A histidine on a strand, flanked by acidic residues and near a patch of nonpolar side chains, marked the site on the target, a cold shock domain-containing protein from an Acidimicrobiales bacterium. The binder was a nanobody, numbered here sequentially along its chain.

Target sequence: MAGGTGRVEVWHPDEGWGVIVADGAPGPIWAHLSVIEGSSYRPLDVDDLVDVEWEPASQDDFDLRATWVRPTTPRPEERAP

Starting nanobody: QVQLQESGGGLVQAGGSLRLSCTYSGQTELIKWMGWFRQAPGKERETVATIKFKDDSTQYADAVKGRFTISRDNAKDTVYLEMNSLKPEDTAVYYCASRLYGSRSPNELNWGQGTQVTVSS

The predicted pose of the binder on its target:
Amino acid sequence: MAGGTGRVEVWHPDEGWGVIVADGAPGPIWAHLSVIEGSSYRPLDVDDLVDVEWEPASQDDFDLRATWVRPTTPRPEERAP
Amino acid sequence: QVQLQESGGGLVQAGGSLRLSCTYSGQTELIKWMGWFRQAPGKERETVATIKFKDDSTQYADAVKGRFTISRDNAKDTVYLEMNSLKPEDTAVYYCASRLYGSRSPNELNWGQGTQVTVSS
């Protein structure tokens, strides 16, 4: 199981997918909204920081697919300890 | 998005050499491959050379094999085209282009503005 910290580099909200670049990943990671922790209601935006786990895959032009994504970019309401 | 800027074009005598440079910036970790293309007056734009960022593997048009070399320097965010033994038929506008991960269109490329290379006999 491979994972690390990353940043959302592309997000297509109308199609529900995007691209994450992560520390330790050998290339860009294809990510679908369905693997975002906390439900499909939590959108990603470009430049969001994430924890991400990924697996090898033959997904379109990508070699890696996300299996789990947790946004870590602070929001004002989410910064409380 | 990735921004591309070519430089190094000019006028050169047949048999001479030039090195073109293409600096890239922006979302550079999304680059799948980059290449040089050229368009001579009255002709279609054609691929000259490509380099894949994953493994640095290269491909060349037959017309330039043995004379041109594509390379890159990640420390300078630059791709080069070393052009040797230039011929008048190499005269063209040379374009740098990149293919990115995450595009909606599978054939979409990002293009530079182009640089003129003129080879006089």

All structures and binding changes came from a model's predictions of each interface, and none was measured. Each variant was built on and compared with the reference, the best design up to that point.

## Variant 1: positions 102 and 104

In the binder's CDR3, Gly102 was changed to Ala and Arg104 to Leu. The glycine backbone had hydrogen-bonded to target His12, while the arginine had lain against His12, hydrogen-bonded to it and formed salt bridges with Asp14 and Glu15. The variant was predicted to bind far worse, with no reliable pose. Added bulk or lost charge could have been responsible.

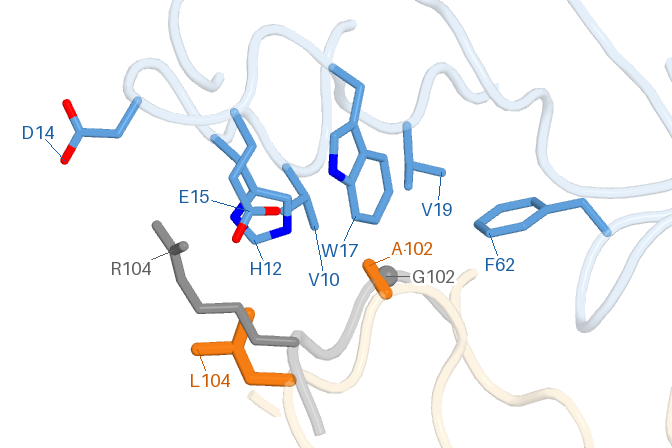
Gly102 to Ala and Arg104 to Leu near target His12, Asp14 and Glu15, with old side chains gray, new ones orange and target residues blue. In every panel, a dashed line is a polar contact in that particular model; the text counts only contacts that most of the models share.

## Variant 2: position 103

Binder Ser103, which only grazed target Trp17, was changed to Thr. This variant was predicted to bind better and became the reference. Threonine brushed both His12 and Trp17, while binder Arg104 lost its hydrogen bond to His12. These contacts did not explain the gain, though a branched side chain might have steadied CDR3.

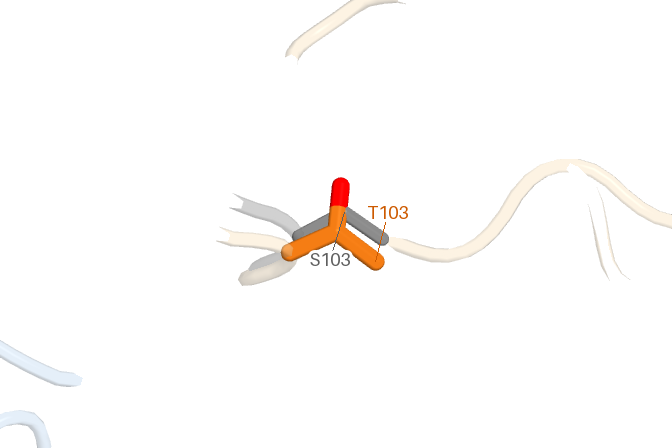
Ser103 to Thr, with no target residue close enough to be drawn.

## Variant 3: position 101

Tyr101 to Arg replaced a CDR3 ring that rested against target Pro28 and Phe62. Predicted binding was far worse, and the model could not place the binder with confidence. A flexible, charged chain probably suited this nonpolar pair poorly.

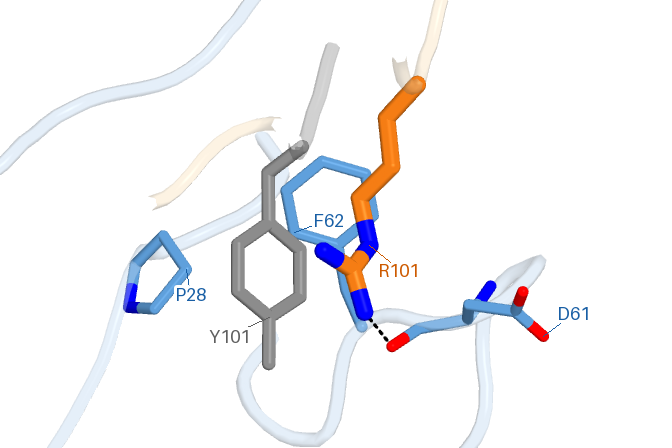
Tyr101 to Arg beside target Pro28, Asp61 and Phe62.

## Variant 4: position 30

In CDR1, Leu30 lay against target Glu9 and was changed to Tyr. The result was predicted to bind far worse and had no dependable pose. The ring may have been too large for the space.

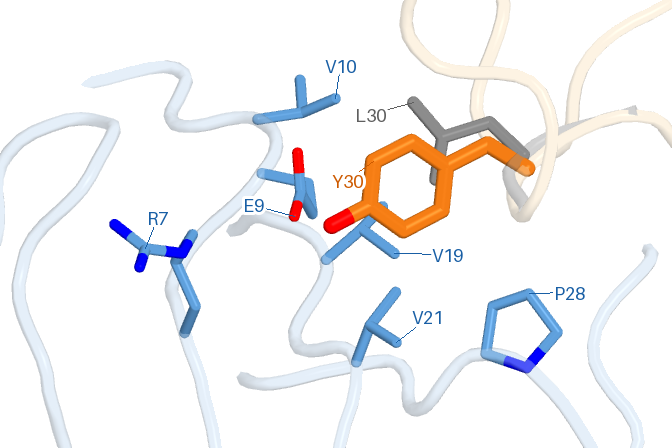
Leu30 to Tyr, laid onto the earlier design's pose, near target Glu9, Val21 and Pro28.

## Variant 5: position 30

Leu30 to Ile reshaped the same side chain beside target Glu9. Predicted binding was better, and the substitution joined Thr103 in the reference. Isoleucine kept the Glu9 contact and reached Pro28, which leucine had touched at the start but not after variant 2. Branching nearer the backbone probably gave a closer fit at the same size.

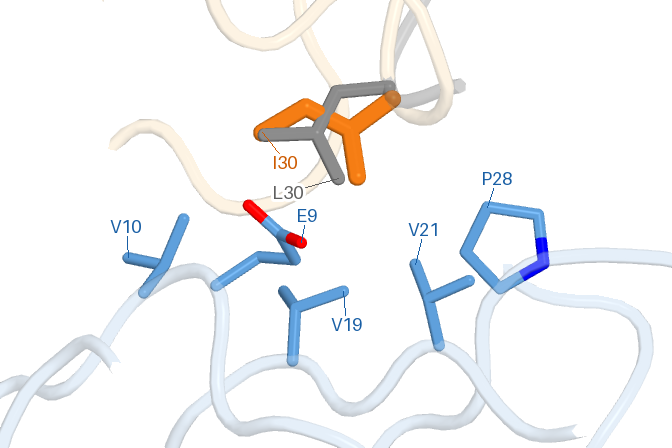
Leu30 to Ile among target Glu9, Val10, Val19, Val21 and Pro28.

## Variant 6: position 101

Tyr101 to Asn exchanged the ring on target Pro28 and Phe62 for a small amide. The model predicted far worse binding and found no convincing pose. Asparagine was probably too short and polar to cover those residues.

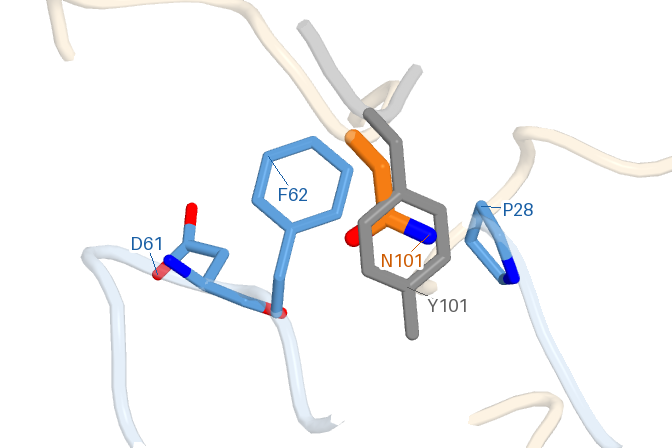
Tyr101 to Asn near target Pro28, Asp61 and Phe62.

## Variant 7: position 104

Arg104 was changed to Asn. In this reference, the arginine again hydrogen-bonded to target His12, besides lying against it and pairing with Asp14 and Glu15. The variant was predicted to bind worse. Asparagine preserved the hydrogen bond but neither the packing nor the salt bridges, suggesting that length and positive charge mattered here.

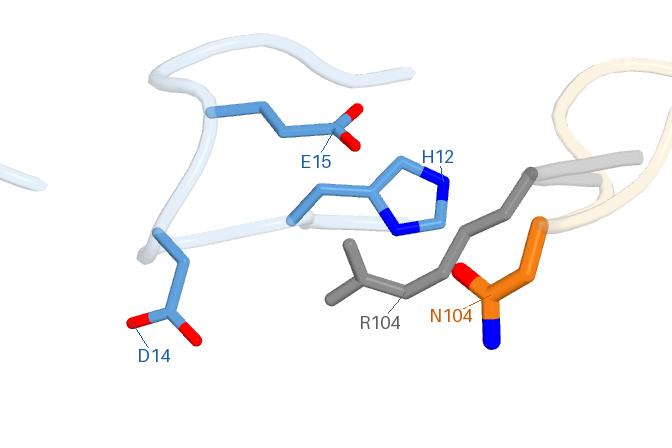
Arg104 to Asn beside target His12, Asp14 and Glu15.

## Variant 8: position 101

Tyr101 to His offered a smaller ring in place of the one touching target Pro28 and Phe62. It was predicted to bind far worse, and its pose was uncertain. Aromatic character alone seemed insufficient, perhaps because histidine presents less nonpolar surface.

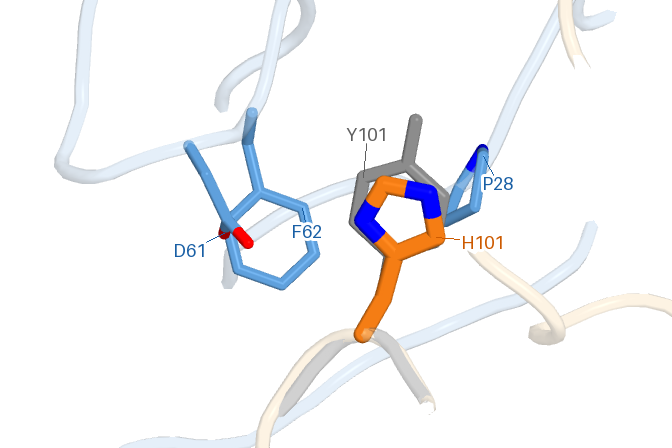
Tyr101 to His next to target Pro28, Asp61 and Phe62.

## Variant 9: position 102

Gly102 to Asn added a side chain where the binder's backbone hydrogen-bonded to target His12. Far worse binding was predicted, with no trustworthy pose. The amide may have crowded this close approach to the target.

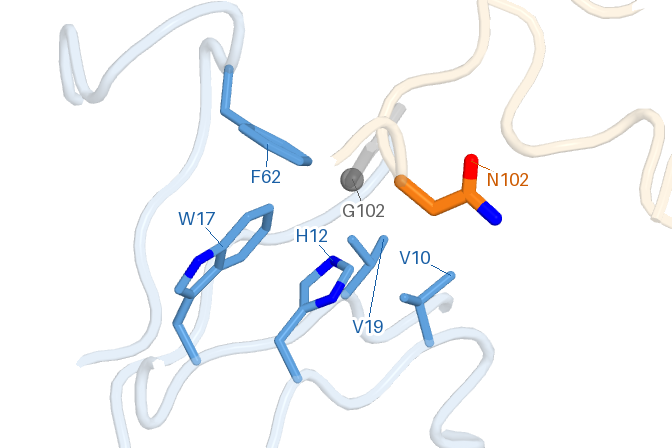
Gly102 to Asn among target Val10, His12, Trp17, Val19 and Phe62.

## Variant 10: position 30

Ile30, in contact with target Glu9 and Pro28, was changed to Phe. This variant was predicted to bind far worse and could not be placed reliably. Its resemblance to the tyrosine result pointed to ring bulk, rather than the hydroxyl, as the likely difficulty.

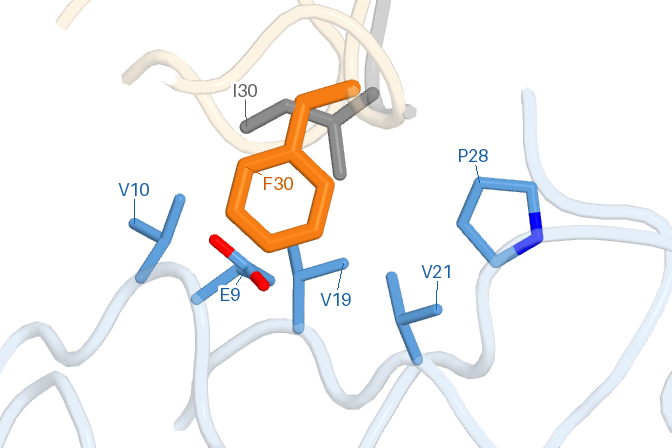
Ile30 to Phe, laid onto the earlier design's pose, near target Glu9, Val21 and Pro28.

## Variant 11: positions 54 and 102

Lys54 to Tyr in CDR2 was combined with Gly102 to Leu. The lysine had formed a salt bridge with target Asp63, and the glycine a backbone hydrogen bond with His12. The pair was predicted to bind worse.

The pose shifted, setting Tyr54 against target Pro26, Asp63 and Leu64, and Leu102 against Val10, Val19 and Phe62. Binder Lys32 gained a hydrogen bond to the Asp61 backbone, and Tyr101 gained one to Asp63. However, Gln27 lost its bond to the Glu9 backbone, Ile30 left Glu9, and Arg104 no longer rested on His12. The new packing apparently did not repay the lost contacts, though neither substitution could be blamed alone.

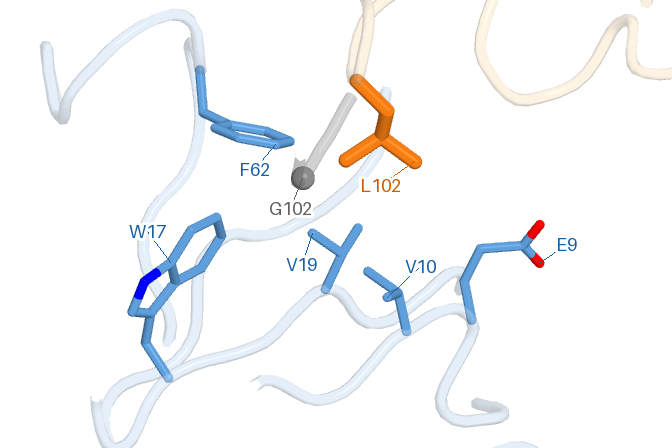
Gly102 to Leu near target Val10, Trp17, Val19 and Phe62.

## Variant 12: position 30

Ile30 to Lys introduced a positive charge where the binder touched target Glu9 and Pro28. The prediction was for far worse binding, without a credible pose. Despite the nearby glutamate, the position seemed to favor compact nonpolar packing over charge pairing.

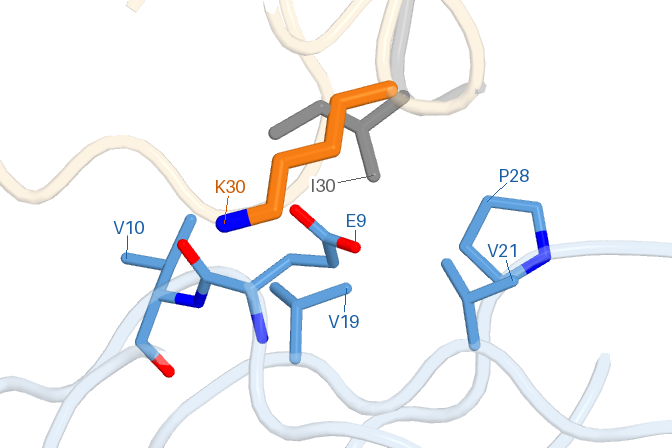
Ile30 to Lys, laid onto the earlier design's pose, near target Glu9, Val21 and Pro28.

## Variant 13: position 102

Gly102 to Ala was tested alone, at the backbone hydrogen bond to target His12. It was predicted to bind far worse, and no reliable pose emerged. A methyl group was thus enough, and might also have accounted for variant 1. The original pose probably required glycine's small size or backbone freedom, since leucine had been accommodated only in a shifted pose, alongside another substitution.

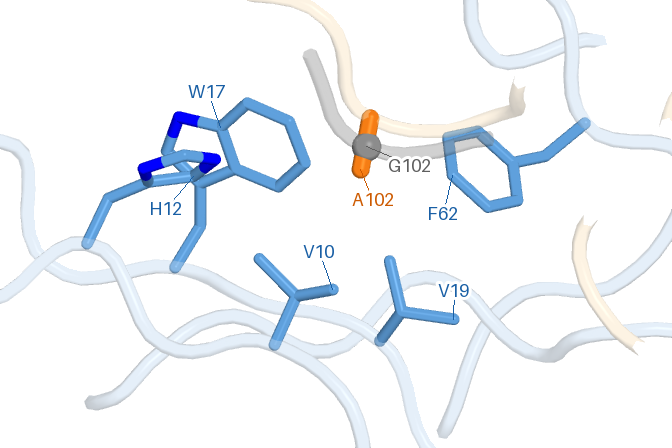
Gly102 to Ala among target Val10, His12, Trp17, Val19 and Phe62.

## Variant 14: positions 29 and 104

Glu29 to Ala in CDR1 accompanied Arg104 to Lys. The glutamate had touched target Val21 and sat near the like-charged Glu9, while the arginine had engaged His12, Asp14 and Glu15. This combination was predicted to bind better and became the reference.

Ala29 retained the Val21 contact. Lys104 still lay against His12 and paired with Asp14, but lacked the His12 hydrogen bond and the Glu15 salt bridge, and binder Ile30 lost touch with Pro28. Relief of repulsion from Glu9 was a plausible explanation, although neither substitution was tested separately.

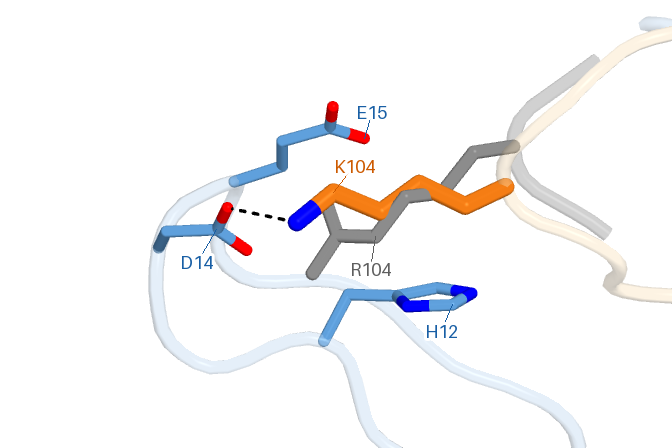
Arg104 to Lys beside target His12, Asp14 and Glu15.

## Variant 15: positions 32 and 101

Lys32 to Arg in CDR1 was paired with Tyr101 to Trp. The lysine had lain against target Asp61 and formed a salt bridge with it, and the tyrosine had covered Pro28 and Phe62. Together they were predicted to bind far worse. Trp101 touched the same residues and Arg32 kept the salt bridge, but the packing against Asp61 disappeared, as did binder Arg99's salt bridge to it. Either larger side chain might have disturbed the arrangement around Asp61.

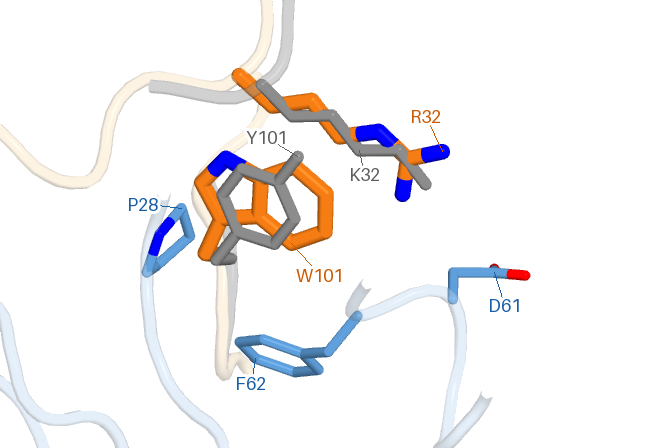
Tyr101 to Trp and Lys32 to Arg around target Pro28, Asp61 and Phe62.

## Variant 16: position 102

Gly102 to Gln placed a long polar side chain at the backbone contact with target His12. The variant was predicted to bind far worse and lacked a convincing pose. Like alanine and asparagine, glutamine probably did not fit the original arrangement.

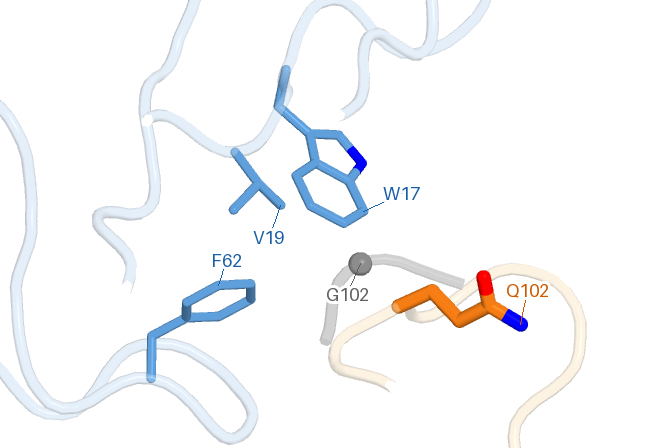
Gly102 to Gln near target Trp17, Val19 and Phe62.

## The resulting design and the target's preferences

Variant 14 was the best overall, carrying Glu29 to Ala, Leu30 to Ile, Ser103 to Thr and Arg104 to Lys. It was predicted to bind far better than the starting nanobody, with moderate confidence in the modelled interface.

Final nanobody: QVQLQESGGGLVQAGGSLRLSCTYSGQTAIIKWMGWFRQAPGKERETVATIKFKDDSTQYADAVKGRFTISRDNAKDTVYLEMNSLKPEDTAVYYCASRLYGTKSPNELNWGQGTQVTVSS

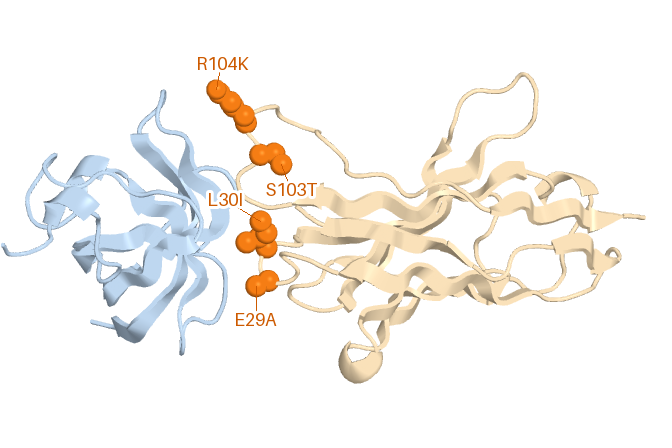
The whole final complex, with the target pale blue, the binder pale orange and side chains that differ from the start as orange spheres.

The predictions favored a closely fitted center: binder Tyr101 on target Pro28 and Phe62, Gly102 with its backbone bonded to His12, and threonine over serine at position 103. In CDR1 they favored a compact, branched, nonpolar residue at position 30, preferably isoleucine, and possibly an uncharged one at position 29. Binder Gln27, never varied, hydrogen-bonded to target Glu9.

Around this center, the favored designs met the target's acidic loops with long, positive side chains: binder Lys32 and Arg99 at Asp61, Lys54 at Asp63, and lysine or arginine at position 104 at Asp14. The predictions argued against rings or lysine at position 30, smaller or charged replacements for Tyr101, any of the tested side chains at position 102, a short neutral residue at position 104, and enlarging positions 32 and 101 together.